Q: Which surface of the target does this binder cover, and what are the two starting sequences?
Target, a Crp/Fnr family transcriptional regulator from an Anaerolineae bacterium: MTMSTIEKVLFLKTVPLFEQLHSEELVGVAQIAHQVLIRANQTFVEQGDRSEALFIIVAGEANAVIKHVGQVSRVGPKSTIGDIAIVSDGPHSSSYVSTTDITALKIDYDDFWALMNEQPKISFGIIKVLVHHLNVVIEKLQMQQPSRRGLTNMPLDIWNALEQLS
Binder, a minibinder and the first template: SYAEVIILIDVAIKLLKMYHKKNGKGGKKEKVYKKLKKLLKKLKKEYEELAEAAEEFEDDDDDKKKKKKKKKKKDN

Backbone model:
Amino acid sequence: MTMSTIEKVLFLKTVPLFEQLHSEELVGVAQIAHQVLIRANQTFVEQGDRSEALFIIVAGEANAVIKHVGQVSRVGPKSTIGDIAIVSDGPHSSSYVSTTDITALKIDYDDFWALMNEQPKISFGIIKVLVHHLNVVIEKLQMQQPSRRGLTNMPLDIWNALEQLS
Amino acid sequence: SYAEVIILIDVAIKLLKMYHKKNGKGGKKEKVYKKLKKLLKKLKKEYEELAEAAEEFEDDDDDKKKKKKKKKKKDN
């Protein structure tokens, strides 16, 4: 079953990475997002490989696996795989192995960067999502180390400056 | 992890530069852009120092060899 552009836009609105984007911006993302089927029990992202694509799960599940650690995290619908690796131009930190058949939207590296370079509103929306995620990670780390809890209001300062820039 | 924070900051700086290149010329927006970039770089430095400190508590013989190498560099 192939998703229409409208169906892709409606789905992408529910994905955290894209939640700050308006529908017109999401059309641009949808146009470069290609539906793929990944059969169960396939490694479709290999730890250490160069990032060549971003995957967004529409349906199905996968495990994240780290060599020699056996670390297993489960990802499902609305999860993005490879977003940090593609933007950082670095290797994947985990392998991903499907546990069911997966329907995903795949965005190739070159298409992703062409879109970001041509559509500044999309890149700004993604910056907002990444800064929000950064704040969440920092709060989690500060809770794990209470002696450092009151170090800085830096994440709030960053968010406020980002809002002024829009 | 601290490494995750550092990577996210680098990504944010990269995307901010792309946004600024296309939209950010002149005046008030240039000043805000410079402030935002400075804040992100300062935060990155803070977490790089935290990550370095956390690595010093890792067990292994490699840590002992690194300390010997650093001590040798301190001597003139």

A: It covers a mostly greasy, helical surface. The binder's helix 1 runs along target residues such as Val87, Trp113, Met116, Phe124, Ile127, Leu130, Leu134 and Val137. Its helix 2 lies against Met154, Ile158, Ala161, Leu162 and Leu165. Polar groups such as Asn117, His133 and Gln164 are scattered among them. Structures and binding effects here are all computed predictions, not measurements.

Q: Does the mutant with Glu4Asp, Leu36Ile and Leu40Gln make this binder stickier to the target?

A: No, it is predicted to be far less sticky, so the template stays as it was. In the template, Glu4 on helix 1 hydrogen-bonds to the target's His133 and rests on Val137. On helix 2, Leu36 touches Ile158, Ala161 and Leu162, and Leu40 touches Ile158. The mutant has no reliable predicted placement, so its new contacts cannot be read. Putting polar Gln40 against greasy Ile158 is a likely cost, but the three edits are not separated.

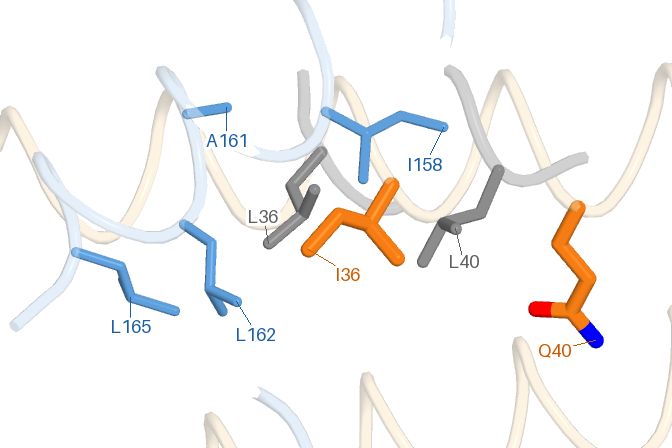
Close-up of Leu36Ile and Leu40Gln, with the variant laid onto the earlier design's pose: old side chains gray, new ones orange, and the target's Ile158, Ala161, Leu162 and Leu165 blue. Dashes in these pictures mark polar contacts in a single prediction; only those that persist from model to model count as bonds in the text.

Q: After the Ile9Val and Leu16Lys edits, is the binding to the target going down?

A: Yes, predicted binding goes far down, and neither edit is kept. Both residues sit on helix 1. Ile9 lies against the target's Leu134, while Leu16 only grazes Ile127 and Leu165. The mutant's pose is too uncertain to show what replaces these contacts. Ile9Val is a small change between greasy side chains. Leu16Lys brings a positive charge near greasy residues, which may be the heavier burden, though the pair was tried only together.

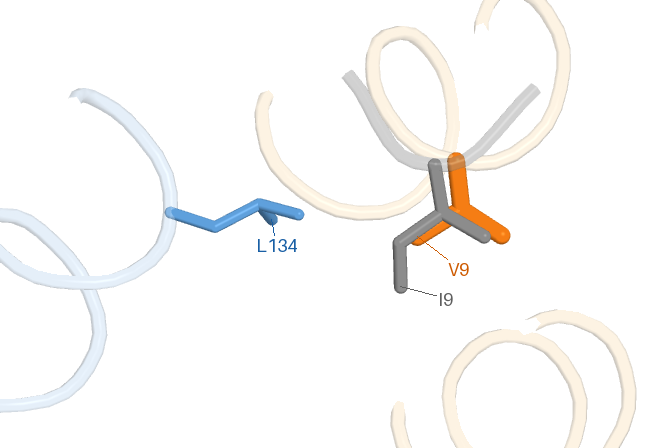
Close-up of Ile9Val, with the target's Leu134 drawn.

Q: Can the Tyr19His, Asn23Tyr and Tyr47His variant out-bind the template?

A: No, it falls far short in the predictions, and the template is unchanged. On helix 1, Tyr19 covers the target's Pro120, Phe124 and Leu165, and Asn23 sits on Pro120. On helix 2, Tyr47 touches Ile138. The model does not settle on a dependable pose for the mutant. Histidine is smaller and more polar than tyrosine, so it probably covers these greasy residues less well, but Asn23Tyr could also contribute.

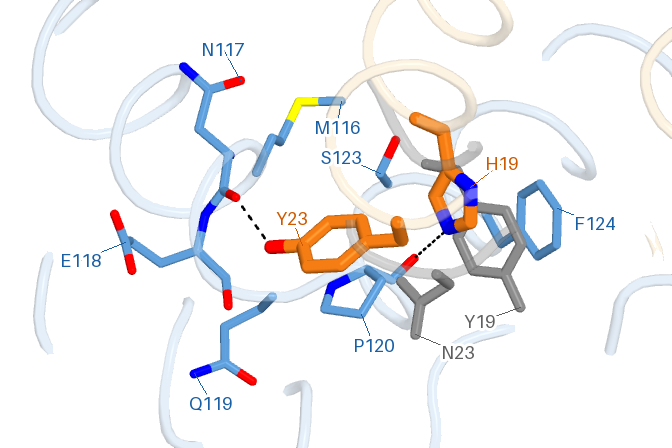
Close-up of Tyr19His and Asn23Tyr, with the target's Met116, Asn117, Glu118, Gln119, Pro120, Ser123 and Phe124 drawn.

Q: What happens to affinity for the target when Leu8Pro, Leu15Gly and Leu50Phe are introduced into the binder?

A: Predicted affinity falls steeply, and the template carries on without them. Leu8 on helix 1 packs against the target's His133 and Leu134, and Leu15 fills space beside Val87, Ile126 and Ile127. Leu50 on helix 2 lies on Arg148. No trustworthy contacts can be read for the mutant. Proline tends to break helices and glycine has no side chain to bury, so helix 1 probably suffers, though the share of each edit is unknown.

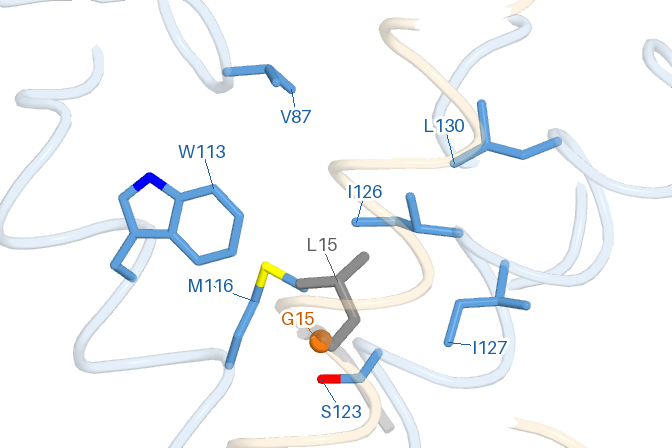
Close-up of Leu15Gly, with the target's Val87, Trp113, Met116, Ser123, Ile126, Ile127 and Leu130 drawn.

Q: Does the mutant with Met18Phe and Lys73Val make this binder stickier to the target?

A: Yes, it is predicted to be plainly stickier, and both edits go into the template. On helix 1, Met18 lies against the target's Trp113, Met116 and Asn117. Phe18 keeps all three and adds Ser123, while the binder's nearby Lys22 gains a hydrogen bond to Asn117. Position 73, in a loop, has no steady contact with the target before or after. An aromatic ring plausibly suits the patch around Trp113 and Met116, but the contacts cannot exclude some effect from Lys73Val.

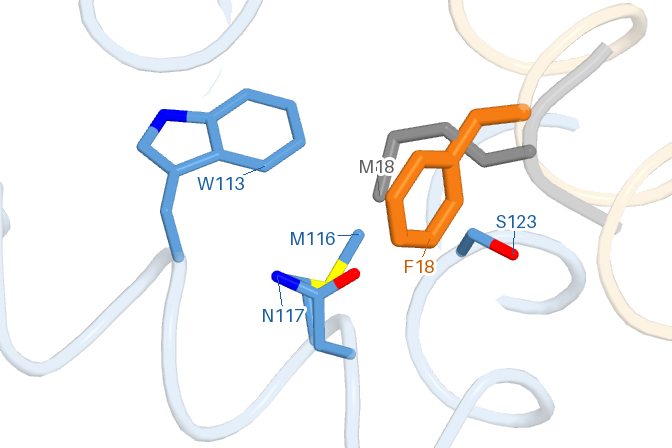
Close-up of Met18Phe, with the target's Trp113, Met116, Asn117 and Ser123 drawn.

Q: The template now has Phe18 and Val73. After the Leu16Tyr, Leu39Val and Leu50Tyr edits, is the binding to the target going down?

A: Yes, it is predicted to go far down, and none of the three is kept. Leu16 on helix 1 makes only light contact with the target's Ile127 and Leu165. On helix 2, Leu39 reaches Met154, Asp157 and Ile158, and Leu50 touches Arg148 and Leu151. The mutant's placement is unreliable, so the new contacts stay unknown. Valine is shorter than leucine and may fill less of the space near Met154 and Ile158, but the bulky tyrosines may matter as much.

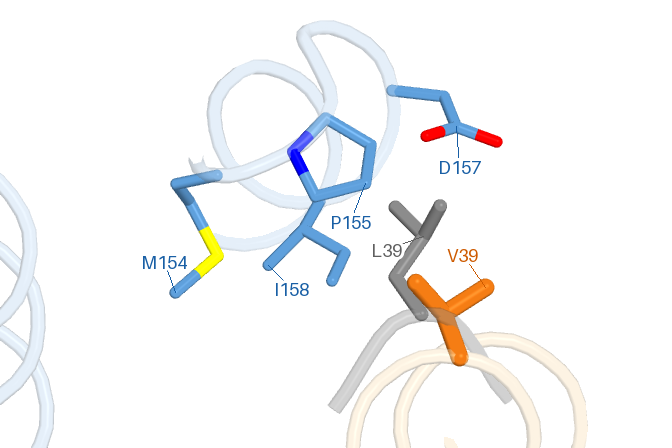
Close-up of Leu39Val, with the target's Met154, Pro155, Asp157 and Ile158 drawn.

Q: Can the Lys29Met and Leu40Thr variant out-bind the template?

A: No, it is predicted to fall far short, and the template stays. Both positions are on helix 2, where Lys29 touches the target's Leu165 and Leu40 touches Ile158. Once again the predicted pose is not firm enough to interpret. Threonine is smaller and more polar than leucine, a probable handicap against Ile158. Leu40Gln also appeared in a mutant predicted to bind far worse, which fits, but neither mutant isolates position 40.

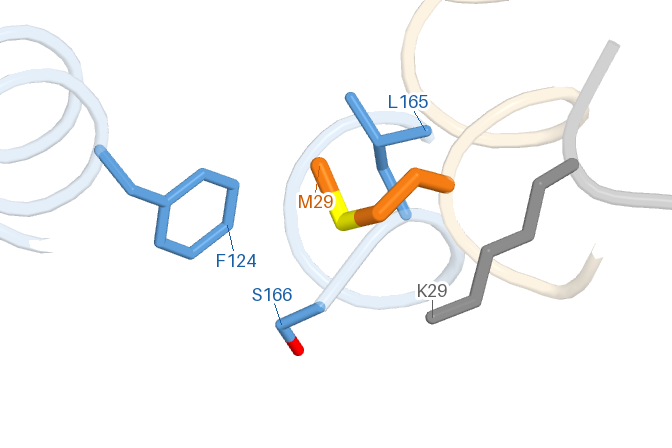
Close-up of Lys29Met, with the variant laid onto the earlier design's pose and the target's Phe124, Leu165 and Ser166 drawn.

Q: What happens to affinity for the target when Tyr2Asn and Phe18Leu are introduced into the binder?

A: Predicted affinity falls plainly, though not drastically, and the template keeps Tyr2 and Phe18. Near the start of helix 1, Tyr2 packs on the target's Leu141 and hydrogen-bonds to Gln145; Asn2 gives up both and hydrogen-bonds to Arg148 instead. Leu18 holds on to Trp113 but loses Met116, Asn117 and Ser123. The hydrogen bond from the binder's Lys22 to Asn117 goes too. Leucine is smaller than phenylalanine and probably covers this patch less fully, but the loss at position 2 may also count.

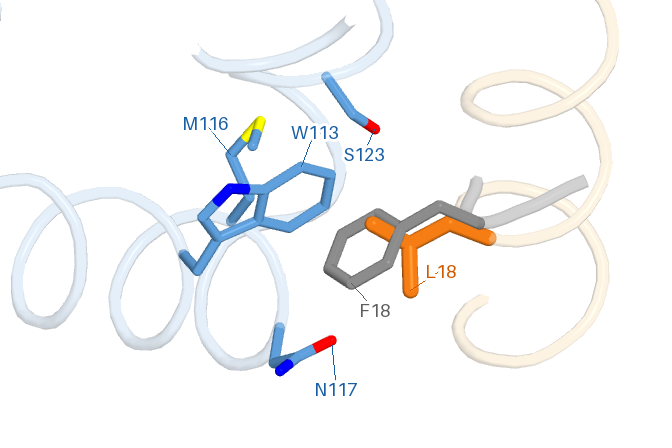
Close-up of Phe18Leu, with the target's Trp113, Met116, Asn117 and Ser123 drawn.

Q: Does the mutant with Glu4Val and Phe18Ala make this binder stickier to the target?

A: No, it is predicted to be far less sticky, and both edits are dropped. Glu4 rests on the target's Val137, whereas Val4 shifts to Ile66. Phe18 loses its whole set of partners, Trp113, Met116, Asn117 and Ser123, because Ala18 has no steady contact there. The binder's Val5 also lets go of Leu134 and Val137, while Leu8 and Ala12 pick up Leu130. Alanine is probably too small to fill the space that the phenylalanine ring fills, although Glu4Val may add to the damage.

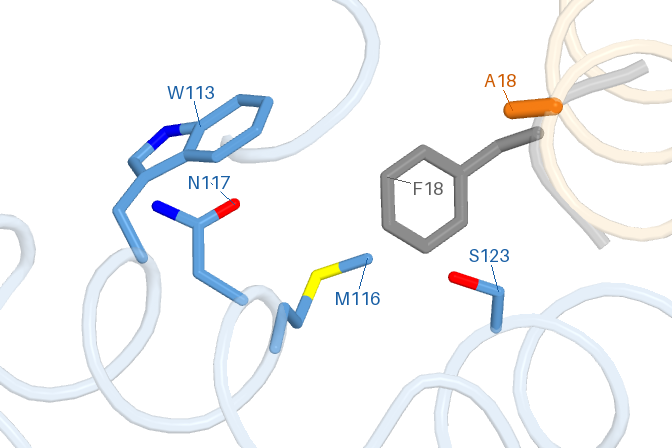
Close-up of Phe18Ala, with the target's Trp113, Met116, Asn117 and Ser123 drawn.

Q: After the Leu8Asn, Asn23Ser and Leu43Phe edits, is the binding to the target going down?

A: Yes, predicted binding drops a long way, and the template is unchanged. On helix 1, Leu8 leaves the target's His133 and Leu134, and Asn8 touches Leu130 instead. Asn23 has only a faint contact with Pro120, which Ser23 loses. On helix 2, Leu43 touches Met154 alone, while Phe43 spreads over Leu134, Ile138, Leu151, Met154 and Ile158. So the contacts at position 43 grow while the prediction worsens. Polar Asn8 in a greasy setting is a possible reason, not an isolated one.

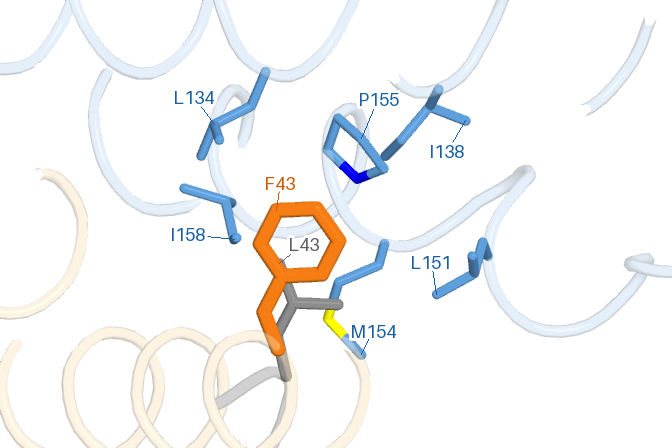
Close-up of Leu43Phe, with the target's Leu134, Ile138, Leu151, Met154, Pro155 and Ile158 drawn.

Q: Can the Val11Leu, Leu15Ser and Val32Leu variant out-bind the template?

A: No, the predictions put it far behind, and nothing is carried forward. On helix 1, Leu11 keeps the target's Ser88 and Leu130 but loses Val87. Leu15 covers Val87, Ile126 and Ile127, of which Ser15 keeps only Ile127. On helix 2, Val32 touches Ala161, Gln164 and Leu165, and Leu32 keeps only Leu165. Small, polar serine probably suits the greasy patch at position 15 poorly, but all three positions lose contacts.

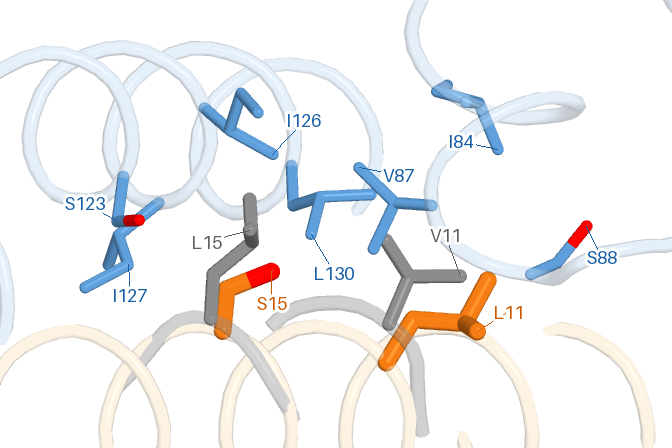
Close-up of Leu15Ser and Val11Leu, with the target's Ile84, Val87, Ser88, Ser123, Ile126, Ile127 and Leu130 drawn.

Q: What happens to affinity for the target when Ile9Val, Ala12Ile and Val32Arg are introduced into the binder?

A: Predicted affinity rises by a large step, and all three edits join the template. On helix 1, Val9 keeps Ile9's contact with the target's Leu134. Ala12 only skims Ile127 and Leu130, while Ile12 packs on Leu130, Val131 and Leu134. On helix 2, Arg32 gives up Ala161 but keeps Gln164 and Leu165, and its side chain hydrogen-bonds to the backbone of Gln164. The binder's Leu43 also gains Leu134 and Ile138. The larger greasy side chain at position 12 and the polar reach of Arg32 both plausibly help; their shares are not separated.

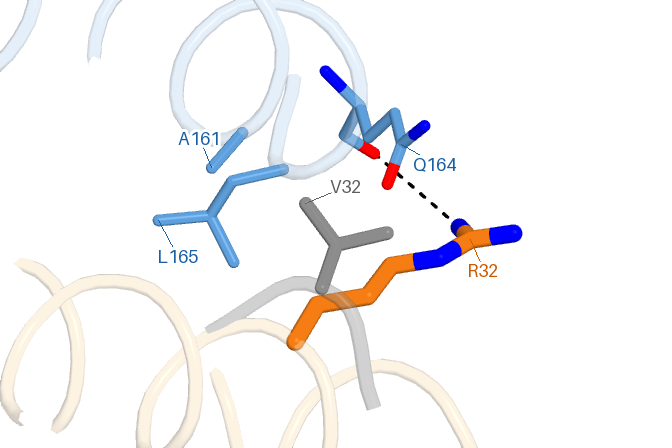
Close-up of Val32Arg, with the target's Ala161, Gln164 and Leu165 drawn.

Q: The template now adds Val9, Ile12 and Arg32. Does the mutant with Val11Ile and Tyr47Arg make this binder stickier to the target?

A: No, it is predicted to be plainly less sticky, and the template keeps Val11 and Tyr47. On helix 1, Ile11 holds the same target residues as Val11, Ile84 and Val87. On helix 2, Tyr47 packs on Leu151, while Arg47 makes only glancing contact with Ile138, Leu141 and Leu151. A charged side chain is probably a poorer match than tyrosine for these greasy neighbors, though the effect of Val11Ile is not ruled out.

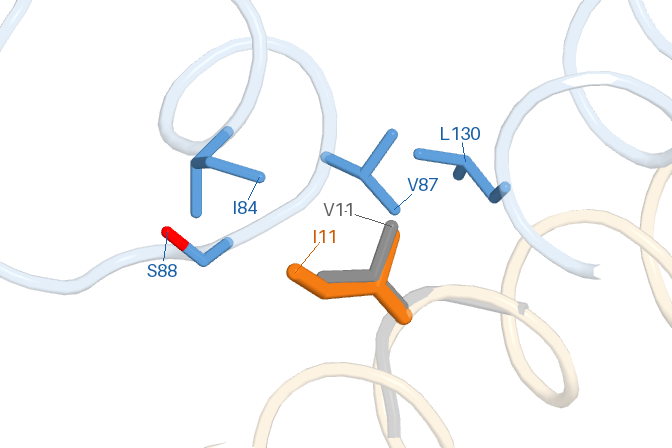
Close-up of Val11Ile, with the target's Ile84, Val87, Ser88 and Leu130 drawn.

Q: After the Lys14His, Lys29Gln and Leu36Val edits, is the binding to the target going down?

A: No, it is predicted to stay about level, and with no gain the template is left alone. On helix 1, the side chains of Lys14 and His14 both hydrogen-bond to the backbone of the target's Val87, though His14 packs on Ser88 rather than Val87. On helix 2, Lys29 barely meets Leu165, while Gln29's side chain hydrogen-bonds to that residue's backbone. Val36 keeps Ala161 and Leu162 but loses Ile158. Small gains and losses may cancel here.

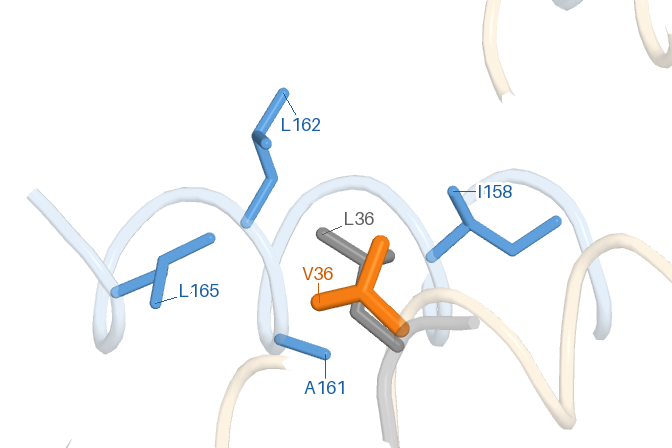
Close-up of Leu36Val, with the target's Ile158, Ala161, Leu162 and Leu165 drawn.

Q: Can the Ser1Leu, Val11Trp and Lys29Ala variant out-bind the template?

A: No, it is predicted to fall far short, and the template stands. Positions 1 and 29 keep the same faint contacts as before, with the target's Val137 and Leu141 and with Leu165. Val11 touches Ile84 and Val87. Trp11 loses Ile84 but reaches Asp83, Ile86, Phe112 and Leu130, and its side chain hydrogen-bonds to the backbone of Asp83. Meanwhile the binder's Leu15 loses Val87 and Lys22 loses its hydrogen bond to Asn117. Tryptophan is much larger than valine and may disturb these neighbors.

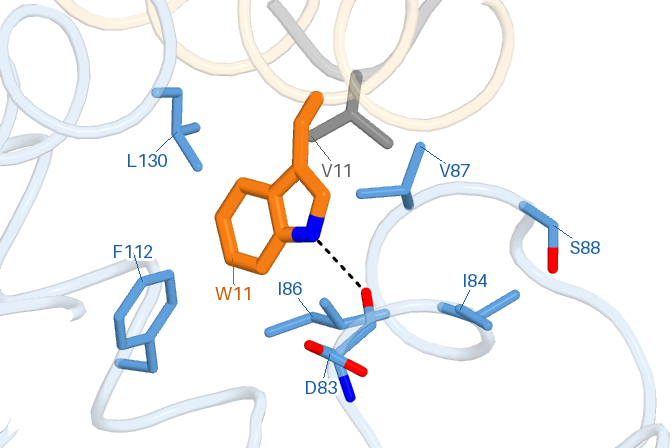
Close-up of Val11Trp, with the target's Asp83, Ile84, Ile86, Val87, Ser88, Phe112 and Leu130 drawn.

Q: Which design is the overall best, then?

A: It is the template carrying Val9, Ile12, Phe18, Arg32 and Val73, predicted to bind far better than the starting design.
Best design: SYAEVIILVDVIIKLLKFYHKKNGKGGKKEKRYKKLKKLLKKLKKEYEELAEAAEEFEDDDDDKKKKKKKKKVKDN

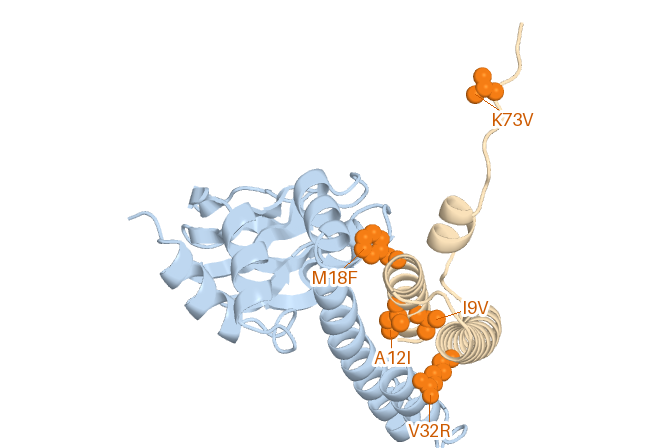
The whole final complex, with the target pale blue, the binder pale orange and the side chains that differ from the start shown as orange spheres.

Q: What does this target want from a binder?

A: The predictions favor two helices with well-fitted greasy side chains. Position 18 gives the clearest lesson: phenylalanine does best over Trp113, Met116, Asn117 and Ser123, and the mutants with leucine or alanine there do worse, although each has a second edit. Leucine at 15 looks worth keeping near Val87 and Ile127, since the glycine and serine mutants both fall far. Leucine at 8, 39 and 40 and tyrosine at 2, 19 and 47 also look worth keeping, with less certainty because their replacements always came in company. Isoleucine at 12 is favored as part of a successful trio.

Polar groups seem to belong where the target offers a partner. Glu4 can meet His133, Lys14 the backbone of Val87, Lys22 Asn117, and Arg32 the backbone of Gln164. Position 36 seems more forgiving, as valine appears there in a mutant that holds level.

What to avoid, on these predictions, is a polar or undersized side chain facing the greasy patches, or extra bulk at position 11, where valine outlasts leucine, isoleucine and tryptophan, all tested alongside other edits. More contacts are no guarantee either: Phe43 and Trp11 both reach more of the target, in mutants predicted to bind far worse.